User: The target is the F5/8 type C domain-containing protein from Stentor coeruleus.

Target sequence: MYLPKKCLAIGNTCVNNYYYQVKSFDVKPWPPDRGKNITIDMGGVFHQSVTVADIGIGQSINNQSWKYSTVTVNQAFSNGESHTFSTAIPAGSDPGSYYIQYSLKGLSDIFIACWSFEYQLS

Starting nanobody, numbered sequentially along the chain: QVQLQESGGGLVQAGGSLRLSCAASGRTDNILNMGWFRQAPGKEREFVTAIRPGDGRTNYADSVKGRFTISRDNAKNTAYLQMNSLKPEDTAVYYCAGASLIMTRSAEDFKYWGQGTQVTVSS

Predicted starting complex, target first:
Amino acid sequence: MYLPKKCLAIGNTCVNNYYYQVKSFDVKPWPPDRGKNITIDMGGVFHQSVTVADIGIGQSINNQSWKYSTVTVNQAFSNGESHTFSTAIPAGSDPGSYYIQYSLKGLSDIFIACWSFEYQLS
Amino acid sequence: QVQLQESGGGLVQAGGSLRLSCAASGRTDNILNMGWFRQAPGKEREFVTAIRPGDGRTNYADSVKGRFTISRDNAKNTAYLQMNSLKPEDTAVYYCAGASLIMTRSAEDFKYWGQGTQVTVSS
């Protein structure tokens, strides 16, 4: 799906760098189901040769302190390379407001890309 | 490494105004949220306000809404806190803080801290 409404409805970039240009950001199912997993697919193009060390995943529930986890990547990408990062996480089991921060982290903990979105669970 | 340096603190009469600055240097692209906490003697450090450098979105504690305004000069990596209609209860050490998270009010989520600048509001 390439409609602008989907991009506008499901989050925004959280960095102003240009290492990796996000071309698509999909969360399935949408809206998320309480107690079930969601799959995050972030597709894009690298504009510099960089090593992605980790995917960082932050979650805040009901404006509480954030919980943070990582998925190891340790892969080098070339300038001009396209790649989609795919990660499944629990959507959450409690009703409330959820914020997710999905990032690509480089060596020395730099942000290569950062995308955030939010949803409600009933 | 990220370094934060506050300035602009001082003594002011109730009802007065003060402007704080926080200059960031180093790996400033790691700062996704930047703002101020304050701590009065014998009290816990409390959230005051923050701004997201990426889109300029702001967040204010209820106690300062309408009186305090946060802004940012992205070219200088500097945040500003305009404090108006100051009250004696605003007296505290004001700490600039930075986080690598897009939205948080919790001190434990902020990784980077300045040394603090004293604000004293006399009656």

Expert: All structures and shifts in binding described here are predicted, not measured.

User: Does the binder change L101->H, in CDR3, tend to improve or spoil binding?

Expert: It is predicted to spoil it, so the starting design remains the running best. Leucine lies against the target's W66, a natural hydrophobic pairing. With the more polar histidine, the binder cannot be placed reliably, so any new contacts are uncertain.

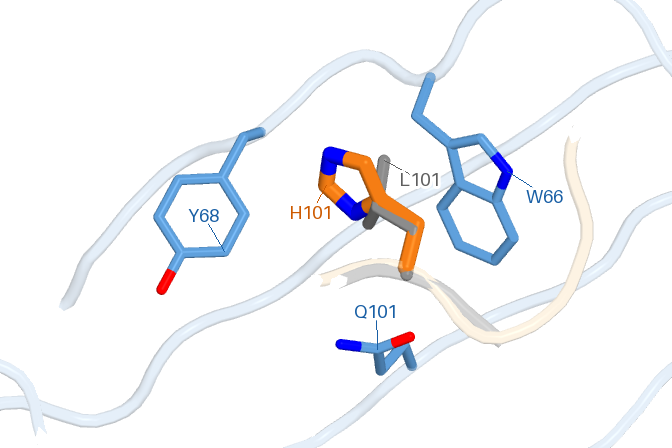
L101->H beside target W66, Y68 and Q101, with the old side chain gray, the new one orange and target residues blue. The close-ups each come from a single predicted structure, whose polar contacts are dashed; the description keeps to bonds found in a majority of the models.

User: What is the expected outcome of S100->D, also in CDR3?

Expert: Probably improved binding, and this becomes the running best. Aspartate keeps serine's backbone hydrogen bond to target Q101 and its contact with F111, and adds a salt bridge to target K105. That attraction seems to outweigh the like charge of the target's nearby D109. Binder R27 also gains a hydrogen bond to the backbone of target S108.

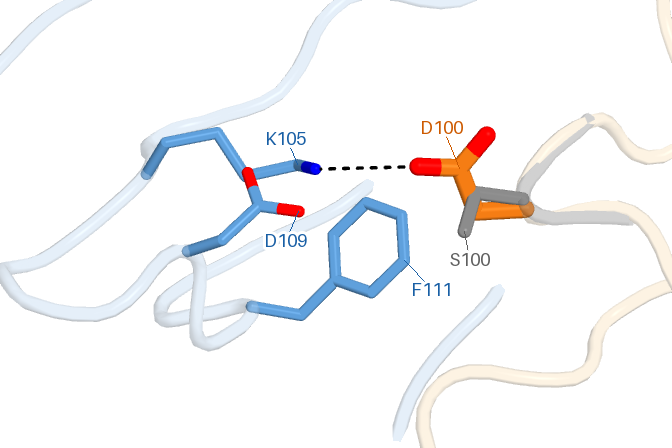
S100->D with target K105, D109 and F111.

User: Would you expect L101->E to destabilise the complex?

Expert: Yes, it is likely destabilised a great deal. Leucine's contact with target W66 gives way to an arrangement too uncertain to interpret. A carboxylate is costly to shield from water, which may make it a poor neighbour for this ring.

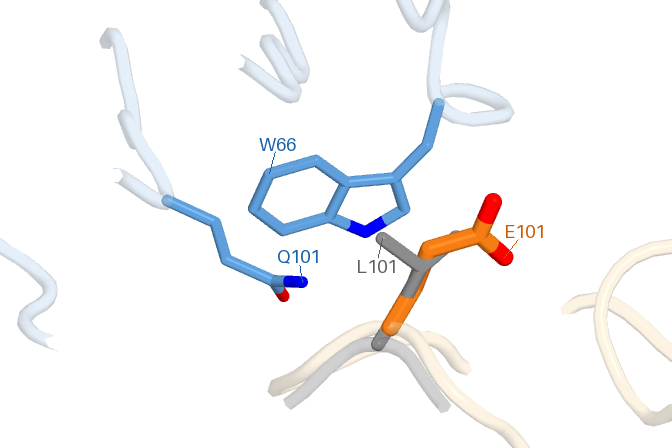
L101->E with target W66 and Q101.

User: Will the target be bound less tightly after the binder's D109->G, in CDR3?

Expert: Yes, far less tightly in the prediction. The aspartate rests against target S65 and W66 and hydrogen-bonds to the W66 backbone, while glycine makes no lasting contact. Binder L101 and M103 pick up contacts, but R27 and E108 lose some. Glycine probably both removes an anchor and loosens the loop.

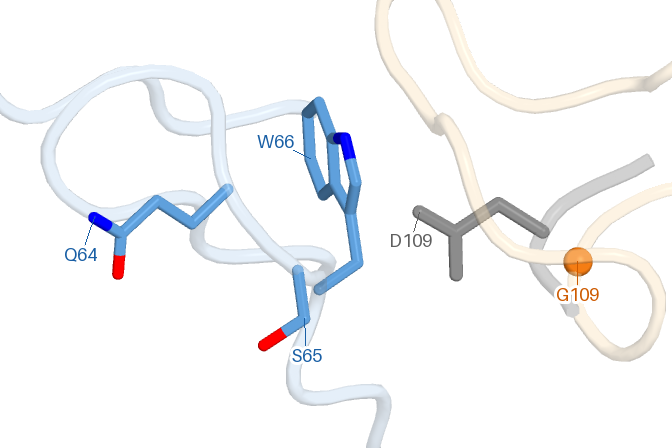
Binder D109->G with target Q64, S65 and W66.

User: Does L101->K help or harm binding?

Expert: It is predicted to harm it. Lysine still lies against target W66, as leucine does, so the contacts alone do not explain the loss. Its charge and flexibility may suit this spot less well than a compact hydrocarbon.

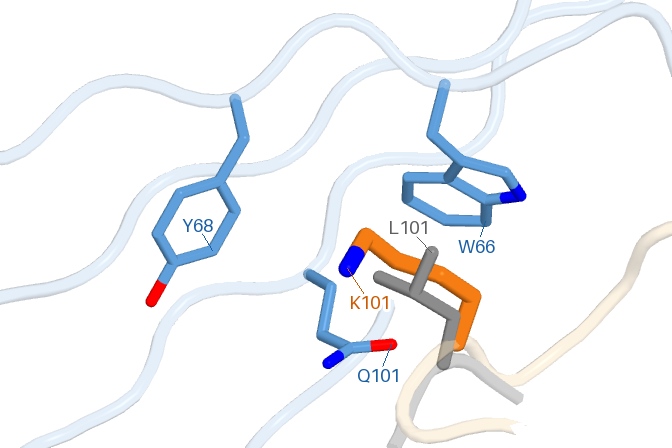
L101->K with target W66, Y68 and Q101.

User: What should I expect from D100->N?

Expert: Probably diminished binding, so aspartate stays. Asparagine keeps the backbone hydrogen bond to target Q101 and the contact with F111, but loses both the salt bridge to K105 and the repulsion from target D109. Since the two side chains are nearly the same shape, this step suggests the negative charge is a net benefit.

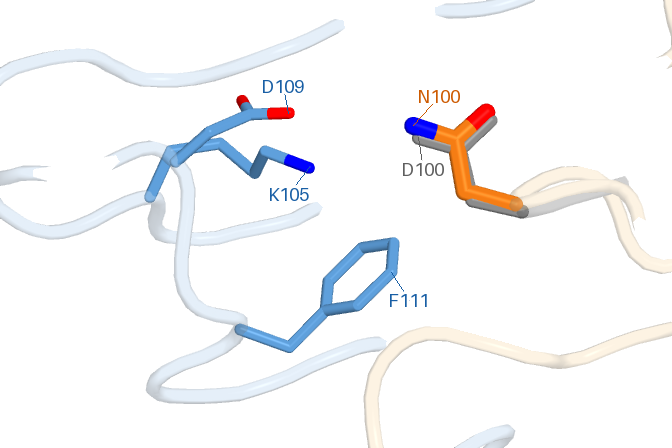
D100->N with target K105, D109 and F111.

User: Would I102->M, in CDR3, destabilise the complex?

Expert: Yes, it is likely destabilised. Isoleucine nestles among target C14, W66, Y99, Q101 and S116. Methionine retains only the C14 contact and the backbone hydrogen bond to Q101, and binder R27 loses its bond to target S108. Both are hydrophobic, so the branched shape is probably what fits here.

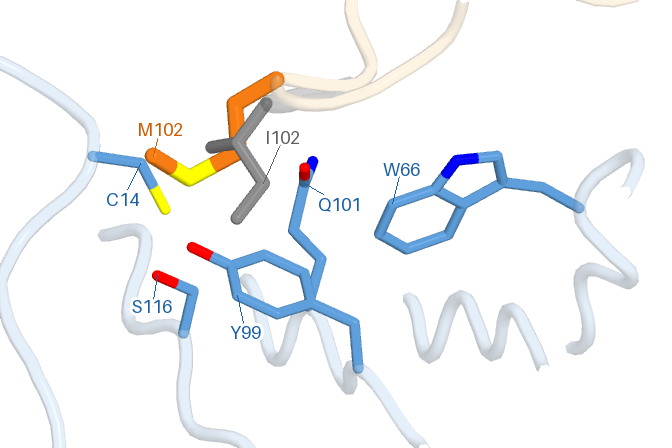
I102->M with target C14, W66, Y99, Q101 and S116.

User: Is the target held less tightly after G54->L, in CDR2?

Expert: No, it is predicted to be held more tightly, and this joins D100 in the running best. Glycine has no persistent contact, whereas leucine reaches across the target loop of T13, C14, V15 and N16. The gain plausibly comes from covering this partly nonpolar surface.

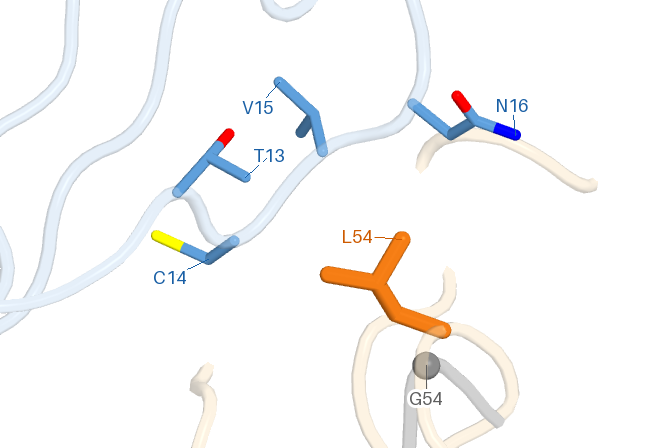
G54->L with target T13, C14, V15 and N16.

User: Does L32->F, in CDR1, tend to improve or spoil binding?

Expert: It seems to do neither in the prediction, so leucine stays. Leucine touches target F111, and phenylalanine extends that to C14, V15, Q101 and C114. Binder N30 and I102 gain contacts too, but D100 loses its salt bridge to target K105. The gains and the loss may cancel.

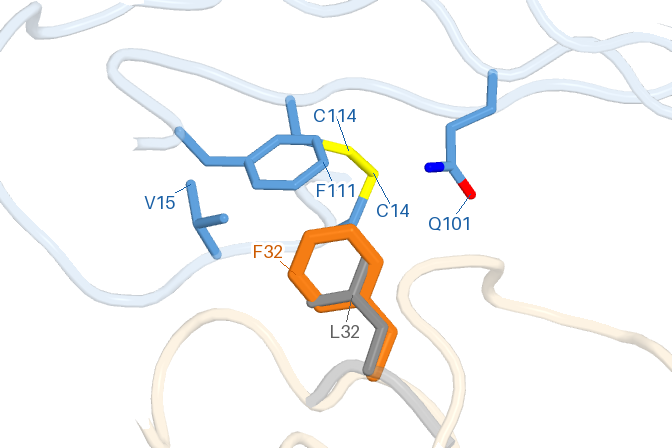
L32->F with target C14, V15, Q101, F111 and C114.

User: What is the expected binding outcome of T104->L, in CDR3?

Expert: Probably much weaker binding. Threonine only grazes target W66, and leucine finds no stable partner. Binder R105 gains hydrogen bonds to target S60 and N63, but I102 loses contact with target W66, and S106 and E108 no longer rest against target S65. This suggests threonine matters through the shape of the loop.

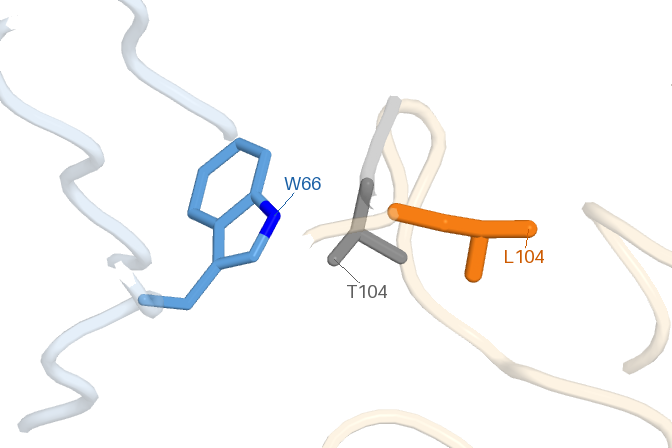
T104->L with target W66.

User: Would you expect D29->L, in CDR1, to destabilise the complex?

Expert: Yes, it is likely to be strongly destabilised. Aspartate merely brushes target F111, and with leucine the binder has no dependable placement. So faint a contact does not explain the loss, though aspartate might support the conformation of CDR1.

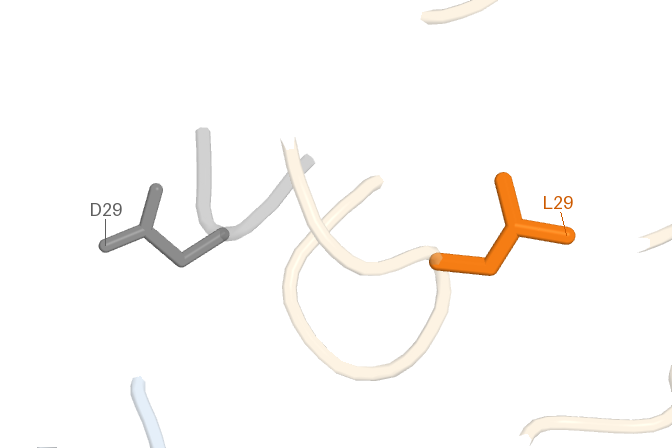
D29->L laid onto the earlier design's pose, with no target residue close enough to be drawn.

User: Will binding be less tight after the binder's D109->E?

Expert: Yes, it is predicted to be less tight. Glutamate preserves the charge, the contacts with target S65 and W66, and the hydrogen bond to the W66 backbone. However, binder S106 and E108 lose their hold on target S65, while M103 gains a contact with target N63. The extra methylene may push neighbouring residues out of position.

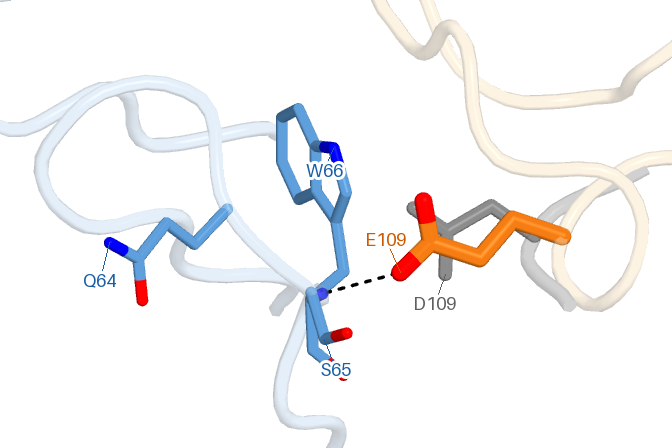
Binder D109->E with target Q64, S65 and W66.

User: Does the binder's D109->Q improve or spoil binding?

Expert: It is expected to spoil it. Glutamine keeps the contact and hydrogen bond with target W66 but leaves S65. Binder S106 and E108 also stop nestling against that serine, although S106 gains a hydrogen bond to it. Since both glutamine and glutamate fall short, aspartate's shorter length appears to matter.

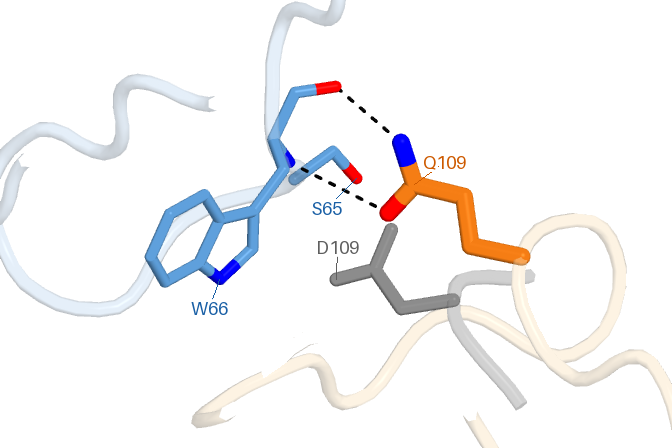
Binder D109->Q with target S65 and W66.

User: What is the likely outcome of L54->A?

Expert: Probably greatly diminished binding, so leucine stays. Leucine covers target T13 through N16, whereas alanine only skims C14, V15 and N16. Together with the glycine comparison, this suggests the position needs enough bulk to reach the target loop.

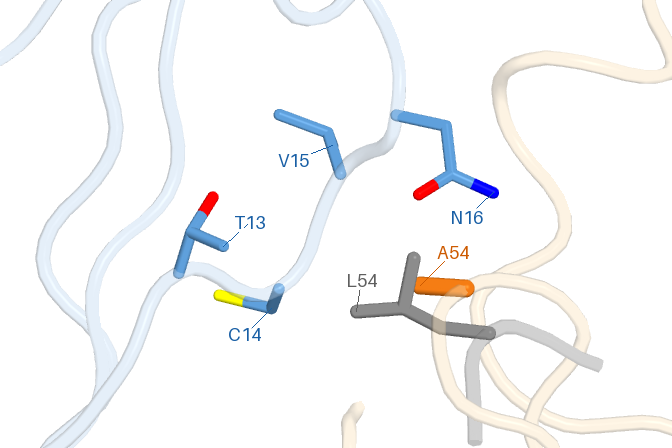
L54->A with target T13, C14, V15 and N16.

User: Would the binder's D109->G destabilise the complex now that L54 is present?

Expert: Yes, severe destabilisation is again predicted. Aspartate's hydrogen bond and its contacts with target S65 and W66 vanish. Binder I102 also loses W66, and S106 and E108 slip from S65. The added CDR2 contact apparently cannot make up for this anchor.

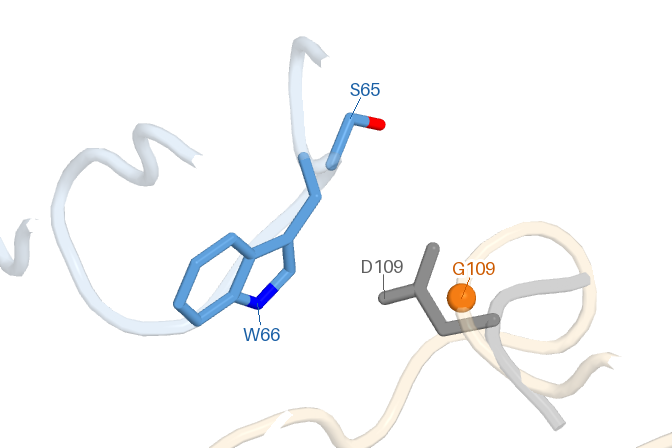
Binder D109->G with target S65 and W66.

User: Will the target be bound less tightly after T104->I?

Expert: Yes, much less tightly, by the prediction. Threonine's faint touch on target W66 disappears. As with leucine, binder R105 engages target S60 and N63 while I102 loses W66. Binder S106 loses contact with target S65, and E108 its hydrogen bond there. Isoleucine shares threonine's branching, so the smaller size or the hydroxyl is probably what counts.

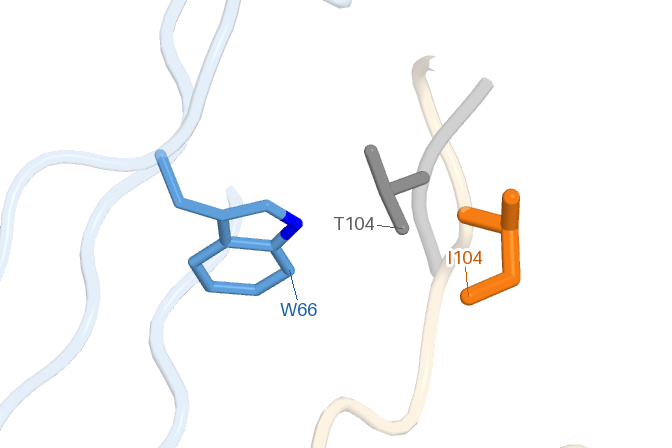
T104->I with target W66.

User: Does L101->N tend to help or harm binding?

Expert: It is predicted to harm it. Asparagine keeps leucine's contact with target W66 and adds a hydrogen bond to Y68, and binder S106 gains one to target S65. However, D100 loses its salt bridge to target K105. Histidine, glutamate, lysine and asparagine all trail leucine, which suggests a preference for a nonpolar side chain.

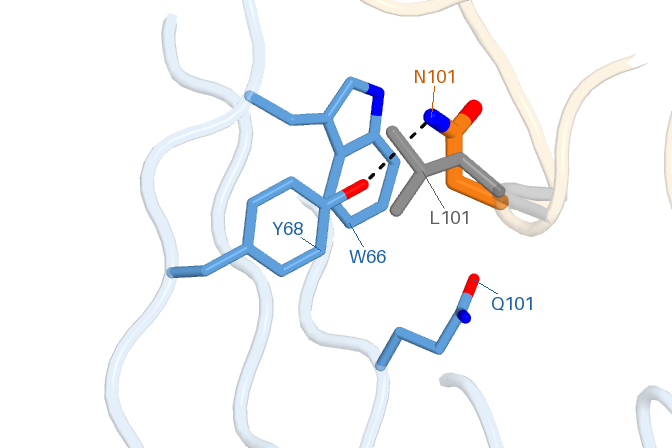
L101->N with target W66, Y68 and Q101.

User: What is the expected outcome of S106->A, in CDR3?

Expert: Probably unchanged binding, so the running best keeps serine. Alanine sits against target S65 just as serine does, and binder I102 gains a contact with target Q101. The hydroxyl appears dispensable in this design.

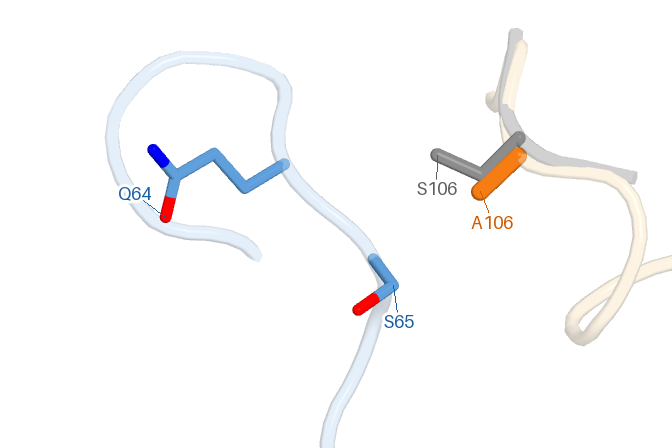
S106->A with target Q64 and S65.

User: Which design is best overall?

Expert: The one carrying S100->D and G54->L. It is predicted to bind far better than the start, with moderate confidence in the modelled interface.

Final sequence: QVQLQESGGGLVQAGGSLRLSCAASGRTDNILNMGWFRQAPGKEREFVTAIRPLDGRTNYADSVKGRFTISRDNAKNTAYLQMNSLKPEDTAVYYCAGADLIMTRSAEDFKYWGQGTQVTVSS

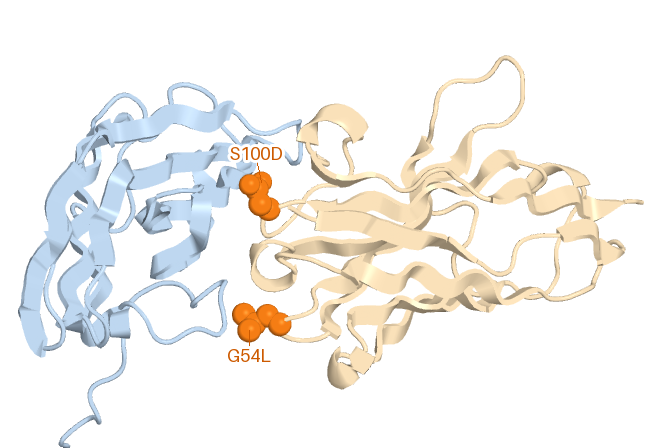
The whole final complex, with the target pale blue, the binder pale orange and the changed side chains as orange spheres.

User: What does this target want from a binder?

Expert: The predictions favor an interface carried by CDR3. Binder positions 100 and 102 form backbone hydrogen bonds to target Q101, and M103 forms one to target W66. Position 100 does best with aspartate facing target K105, position 101 with nonpolar leucine against W66, and position 102 with branched isoleucine between C14, W66 and S116. Binder 109 favors a short aspartate at the target's S65 and W66 loop, with binder E108 hydrogen-bonding to S65 alongside. The binder's K111 also pairs with target D109, though no step tests it.

Outside CDR3, the predictions favor a sizeable hydrophobic residue such as leucine at 54, covering target T13 through N16. There is some freedom at binder 32, where leucine and phenylalanine do about equally well against target F111, and at 106, which accepts serine or alanine.

They argue against polar or charged residues at binder 101, methionine at 102, loss of the charge at 100, glycine or longer side chains at 109, and tiny ones at 54. They also favor keeping binder D29 and T104, which hardly touch the target, yet whose larger hydrophobic replacements bring steep predicted losses in binding.